The target is a bacterial barstar (barnase inhibitor) domain-containing protein.

Target sequence: MKKEITIDGNRIYDKKSFYEEINRVFMYNEEWKLGESLDALDDLFYGGFGCVKVNEEVRLIWKNFKENQQLFGYDFTLNFYREKLQNPQMFDSKLIEKRLKELEEGKGMTYFDMILAIISEHPTIELVKK

Starting nanobody binder: EVQLVESGGGLVQPGGSLRLSCAASGFGIRRKTMSWVRQAPGKGLEWIGEINSDGSTNYNPSLKSLVTISRDNSKNTLYLQMNSLRAEDTATYYCTAELGYAWSYLGAMEYWGQGTTVTVSS

Predicted structure:
């Protein structure tokens, strides 16, 4: 029997609430919280902490998928990059400027595209879009 | 948010032993290389050692007989056991993590805690 985990997209309205939902459904058995980053999300899907064991097969049901996809679309992603560019001591500004240019030229991935790409790299995760 | 919080420092007599802890949050330590580094007053940074995802360890040869690095993945915590402490082991001890950055655009190669101070004195 494959473990089922449901992301309730109705609870997601910004980046913070997205990672709150991720923590709510994946990290309820931990005394620490997963950080608000795509690299942390990638690490989560390997399993070994939270409610997912190493290599455990998971059916990930994402409710309100289309609205969440639109939420983390082009405008969100532009702001995501622009925010990071205001903090060059912490972030690789040259890489971010390249990604921003790619997005403005229609070649880049949205934040949601990056989430989907992360999920697609984990064959133990079966995404079910609702 | 990534956080590393060291604890267990304090005053210890020469010849004593001490175990330092580093509690990680924001990421799971199982798949990461975690390290300990120290800095004595007025001195540069000195690498102590590391523990890899497979549990293997590497140590600074000058410290190898005195230290042991371990972890508890279920507590998301890294440990440094120090034995036969000497005055020259007085330092601030930091844990570090090298995290992946394929998706996040952080230029950070390593994250550092704020450190815990060990004073070896009679």
């Amino acid at each position: 029997m494959k473990k089922e985990i449901t992301i309730d997209g109705n609870r997601i309205y910004d980046k913070k609430s997205f990672y709150e939902e991720i923590n709510r459904v994946f990290m309820y058995n931990e005394e620490w919280k997963l950080g608000e980053s795509l690299d942390a999300l990638d690490d989560l899907f390997y399993g070994g902490f939270g409610c997912v064991k190493v290599n455990e097969e998971v059916r990930l049901i994402w409710k309100n998928f289309k609205e969440n996809q639109q939420l983390f679309g082009y405008d969100f992603t532009l702001n995501f990059y622009r925010e990071k560019l205001q903090n060059p001591q912490m972030f690789d500004s040259k890489l971010i400027e390249k990604r921003l240019k790619e997005l403005e030229e229609g070649k880049g991935m949205t934040y949601f595209d990056m989430i989907l790409a992360i999920i697609s790299e984990h064959p133990t995760i079966e995404l079910v879009k609702k | 948010e990534v956080q590393l919080v060291e604890s267990g420092g304090g005053l210890v007599q020469p010849g004593g032993s001490l175990r330092l802890s580093c509690a990680a949050s924001g990421f799971g330590i199982r798949r990461k290389t975690m390290s300990w580094v120290r800095q004595a007053p007025g001195k540069g940074l000195e690498w102590i050692g590391e523990i890899n995802s497979d549990g293997s360890t590497n140590y600074n040869p000058s410290l190898k007989s005195l230290v042991t690095i371990s972890r508890d993945n279920s507590k998301n915590t890294l440990y440094l056991q120090m034995n036969s402490l000497r005055a020259e082991d007085t330092a601030t001890y930091y844990c570090t993590a090298e995290l992946g950055y394929a998706w996040s655009y952080l230029g950070a190669m390593e994250y550092w805690g704020q450190g815990t101070t060990v004073t070896v004195s009679s």

All structures and outcomes are computed rather than measured, with each effect coming from a comparison of predicted interfaces.

## Variant 1

Q: Would you expect A102K to destabilise the binder–target complex?

A: No, the complex is likely stabilised. In the binder's CDR3 loop, A102 makes no consistent contact. Lysine reaches target E121 to form a salt bridge, while its backbone hydrogen-bonds to target D39. A long, positive side chain plausibly suits this acidic patch. This variant becomes the incumbent, the best design so far and the basis for further mutation.

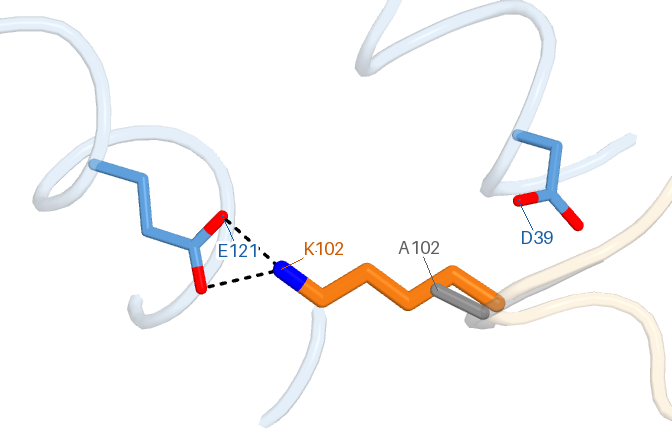
A102K beside target D39 and E121, with the old side chain gray, the new one orange and target residues blue. In every panel, a dashed line is a polar contact in that particular model; a bond that most other predictions lack is treated as absent in the text.

## Variant 2

Q: What is the verdict on R31W+L106F?

A: Neutral, as predicted against the incumbent, which stays. In CDR1, tryptophan gives up the salt bridge to target D43, but lies against D43, Y46, F49 and V54 and hydrogen-bonds to the G47 backbone. In CDR3, F106 touches target M90 and F91 as leucine does. Broader packing may offset the lost charge pair, though neither mutation is tested alone.

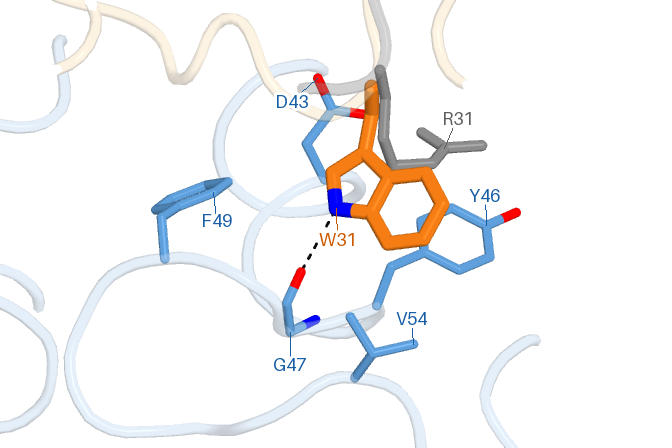
R31W with target D43, Y46, G47, F49 and V54.

## Variant 3

Q: Does G28A+L106V make the nanobody bind better?

A: No, it is predicted to bind far worse, and both mutations are dropped. In CDR1, G28 only grazes target W32, D43 and F49, whereas alanine presses on the two aromatic residues. In CDR3, valine keeps target F91 but loses M90. Crowding at binder position 28 is a possible cause, but the two effects cannot be separated.

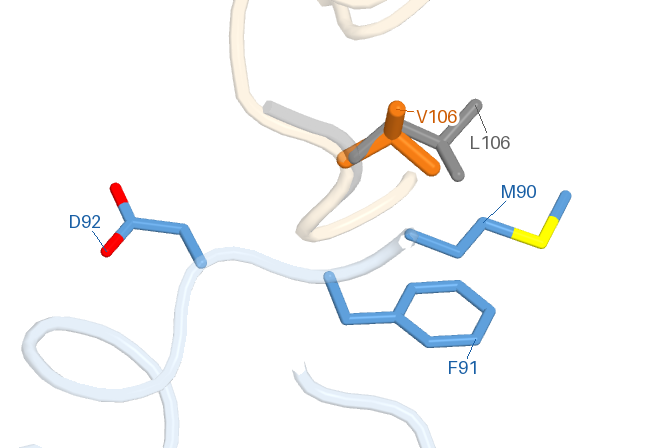
L106V with target M90, F91 and D92.

## Variant 4

Q: You need a binder at least as good as the incumbent. Does R30Y clear that bar?

A: No, it is predicted to fall far short. R30 in CDR1 hydrogen-bonds to the backbone of target G47 and rests against V54. Tyrosine touches target G48 and V54 but loses the bond, suggesting that a rigid ring suits this loop less well than a flexible hydrogen-bond donor. R30 stays.

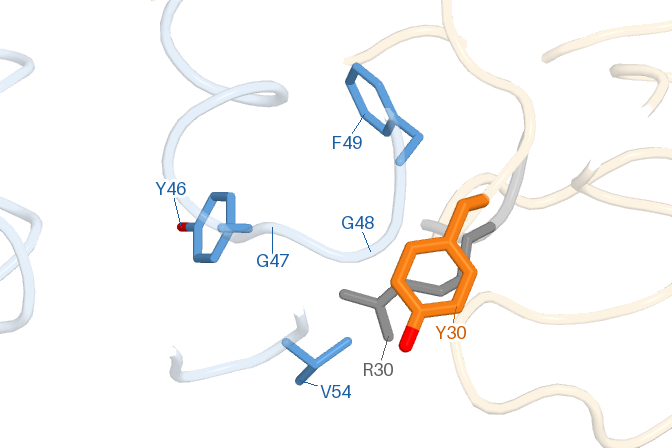
R30Y with target Y46, G47, G48, F49 and V54.

## Variant 5

Q: How would binding shift if the binder took on S104D+L106G?

A: It is predicted to strengthen, and both CDR3 mutations join the incumbent. S104 hydrogen-bonds only to target D39, whereas aspartate fits against S37 and L38 and bonds to the L38 and D39 backbones. Glycine gives up most contact with target M90 and F91, while binder W103 trades target M114 for A117 and E121. The backbone bonds may outweigh the repulsion from nearby target D39, but the credit belongs to the pair.

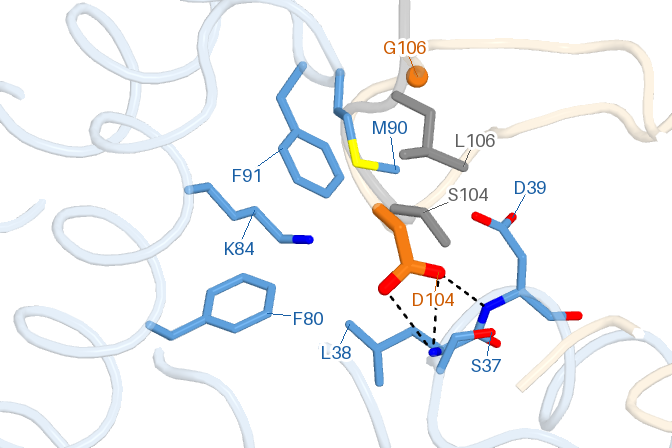
S104D+L106G with target S37, L38, D39, F80, K84, M90 and F91.

## Variant 6

Q: Would you expect Y101K+D104K to destabilise the complex?

A: Yes, it is likely destabilised severely, so the incumbent stands. Before this CDR3 change, Y101 skims target D39 and D104 bonds to the target's L38 and D39 backbones. The variant cannot be placed reliably, so its contacts are unknown. Lysine's side chain cannot accept hydrogen bonds as aspartate's does, which might contribute.

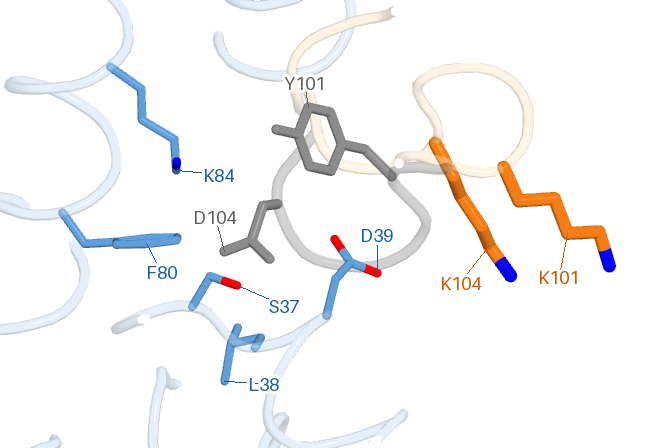
Y101K+D104K laid onto the incumbent's pose, with target S37, L38, D39, F80 and K84.

## Variant 7

Q: What is the verdict on G100I?

A: Strongly beneficial in the prediction, so it enters the incumbent. Both glycine and isoleucine at this CDR3 position merely brush target D39, and binder D104 even loses its packing against target L38 and its bond to the D39 backbone. The contacts do not explain the gain. A branched side chain might stiffen the loop, but that is conjecture.

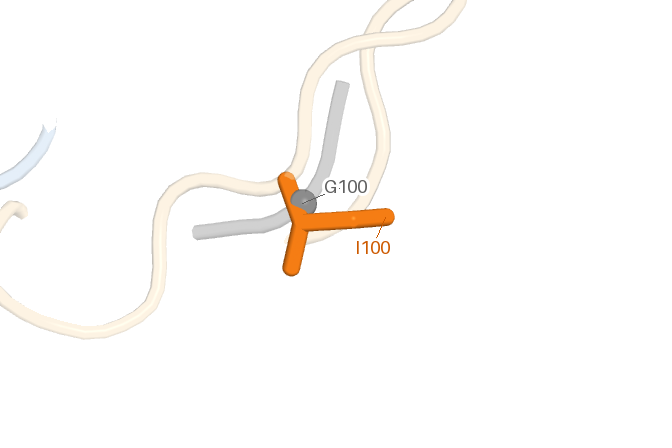
G100I, with no target residue close enough to be drawn.

## Variant 8

Q: Does G28S improve binding?

A: No, predicted binding is worse, and glycine stays. Serine brings CDR1 against target W32 and F49, which glycine hardly meets, and binder R30 loses its bond to the target's G47 backbone. Even a small side chain may nudge the loop out of place.

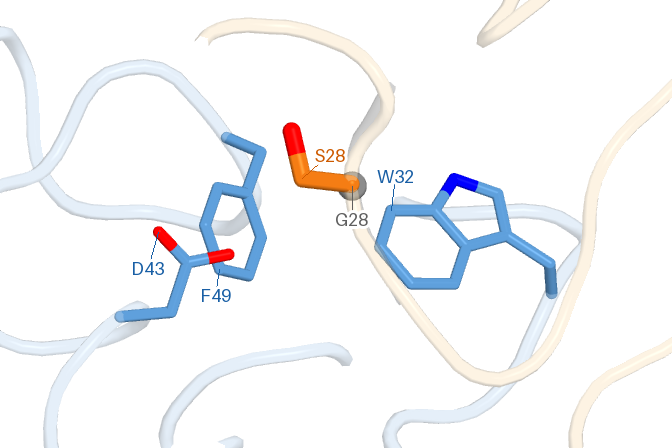
G28S with target W32, D43 and F49.

## Variant 9

Q: Is the Y101K variant at least as good as the incumbent?

A: No, it is predicted to fall short and is set aside. Y101 in CDR3 now rests on target D39, while lysine scarcely reaches it and forms no salt bridge. A positive charge near an acidic residue apparently does not make up for the lost contact.

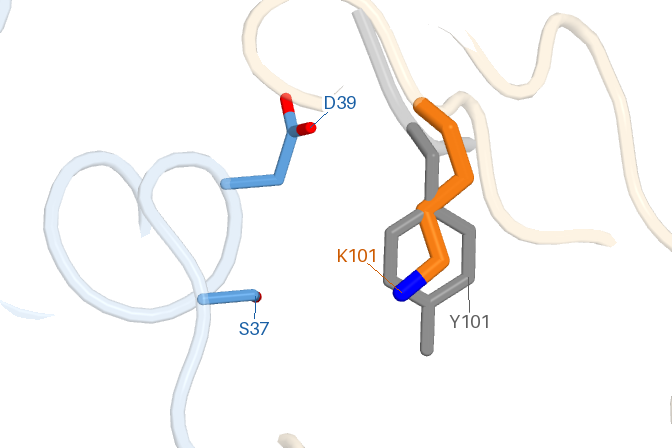
Y101K with target S37 and D39.

## Variant 10

Q: How would binding shift with K32H+Y105F?

A: It is expected to weaken, so neither mutation is kept. In CDR1, histidine replaces the salt bridge to target D43 with a hydrogen bond and packing. In CDR3, phenylalanine retains tyrosine's contacts with target Y81, D92, L95, I96 and R99, adding F80 and M114. Binder R30 also loses its bond to target G47. Histidine is mostly uncharged, so the missing salt bridge is a plausible cause, though it is not isolated.

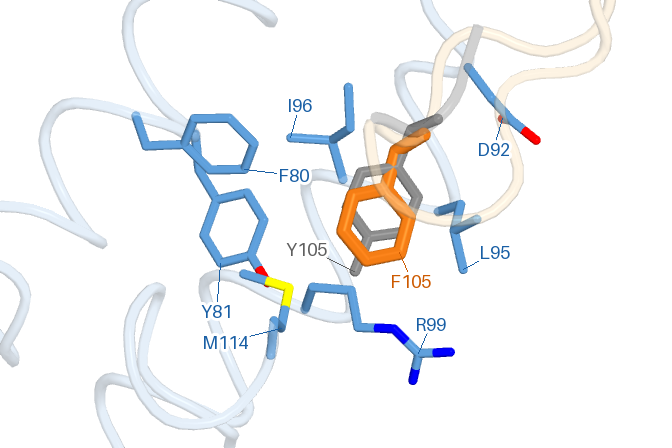
Y105F with target F80, Y81, D92, L95, I96, R99 and M114.

## Variant 11

Q: Would you expect G28Q to destabilise the complex?

A: Yes, it is likely destabilised by a wide margin. Unlike glycine, glutamine hydrogen-bonds to the backbone of target D43 and leans on F49, but binder G26 loses its backbone bond to target K33. As with serine, filling this space seems to disturb neighbouring CDR1 contacts. The incumbent is unchanged.

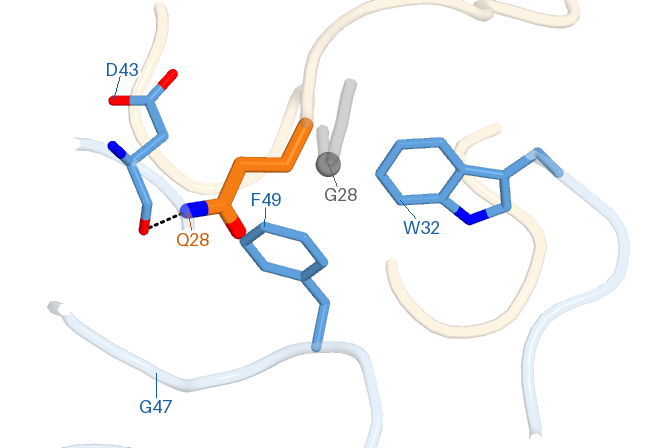
G28Q with target W32, D43, G47 and F49.

## Variant 12

Q: What is the verdict on R31M?

A: Highly detrimental, by prediction, so R31 remains. Methionine preserves the contact with target Y46 but loses the D43 salt bridge, and new contacts elsewhere in CDR1 do not compensate. The tryptophan variant loses that bridge too without an overall penalty, perhaps because its ring covers much more of the target.

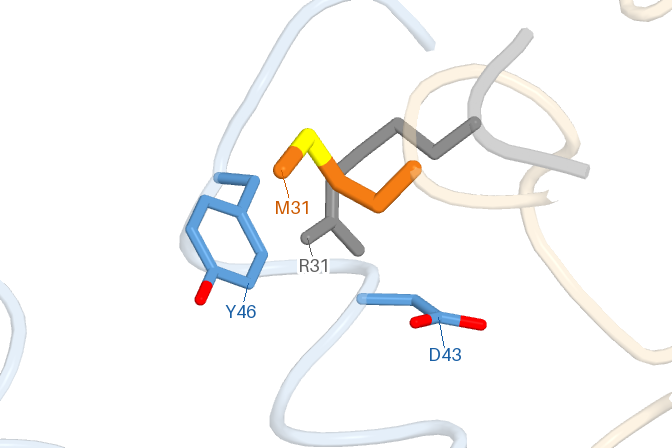
R31M with target D43 and Y46.

## Variant 13

Q: Does F27L make the nanobody bind better?

A: No, modelled binding is far worse, and F27 is retained. This CDR1 phenylalanine only lightly touches target W32 and L34, and leucine grazes W32 alone. So small a difference does not explain the loss; the ring may instead support the loop's own shape.

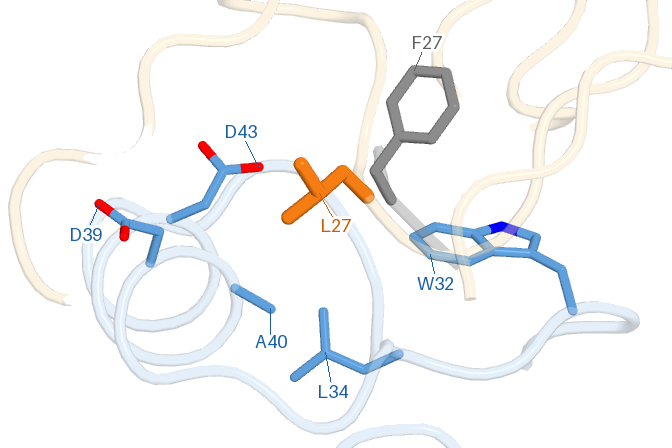
F27L with target W32, L34, D39, A40 and D43.

## Variant 14

Q: Does Y101R meet the bar set by the incumbent?

A: Yes, it is predicted to roughly match the incumbent, without replacing it. Arginine gives up tyrosine's packing against target D39 but hydrogen-bonds to the backbone of target M90. That substitute contact may be why it is tolerated where lysine is not.

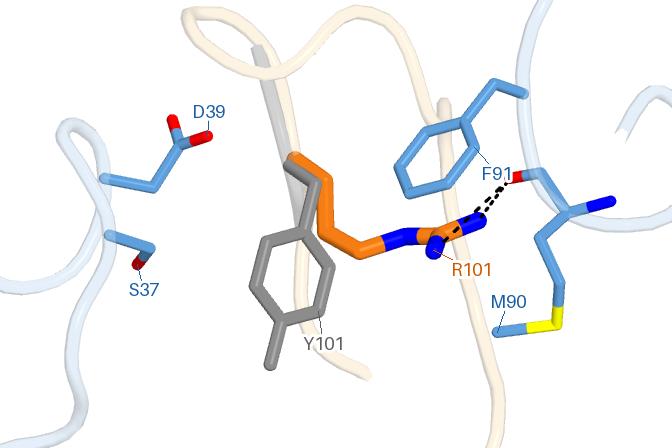
Y101R with target S37, D39, M90 and F91.

## Variant 15

Q: How would binding shift if the binder took on M109L?

A: It is predicted to stay about the same, and the incumbent holds. M109 in CDR3 sits against target M90, whereas leucine makes only glancing contact. This hydrophobic contact appears to contribute little.

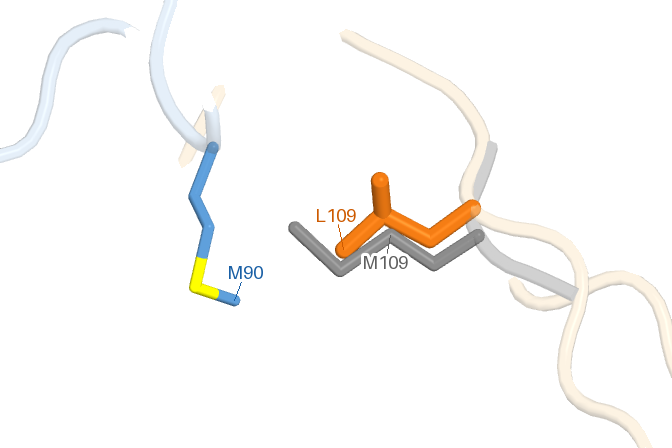
M109L with target M90.

## The overall best

The best design carries G100I+A102K+S104D+L106G. It is predicted to bind far better than the start, and its interface is modelled with confidence.

Final sequence: EVQLVESGGGLVQPGGSLRLSCAASGFGIRRKTMSWVRQAPGKGLEWIGEINSDGSTNYNPSLKSLVTISRDNSKNTLYLQMNSLRAEDTATYYCTAELIYKWDYGGAMEYWGQGTTVTVSS

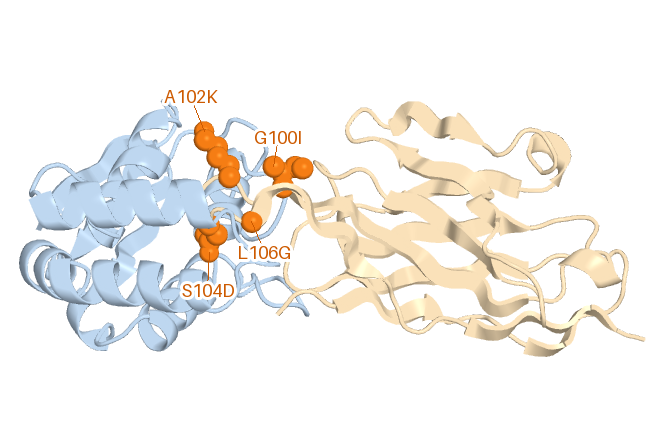
The whole final complex, with the target pale blue, the binder pale orange and side chains that differ from the start as orange spheres.

## What this target wants

In CDR3, the predictions favor lysine at 102 to pair with target E121, and aspartate at 104, tested together with glycine at 106, to engage the target backbone around L38. They strongly favor isoleucine over glycine at 100, for reasons the contacts leave open. Two binder aromatics supply broad packing, although neither is tested alone: W103 against target L38, D39, D42, A117, I118 and E121, and Y105 against target Y81, L95, I96 and R99.

In CDR1, they favor long, positive side chains, with R30 bonding to the target's G47 backbone and R31 and K32 pairing with target D43. They also favor phenylalanine at 27 and glycine at 28, next to the backbone bonds between binder G26 and target K33 and G35.

The predictions argue against a side chain at binder position 28, leucine at 27, tyrosine at 30 and methionine at 31. Despite the target's acidic patch, they also disfavor lysine at 101, alone or with lysine at 104: added positive charge seems to help only where it reaches a partner.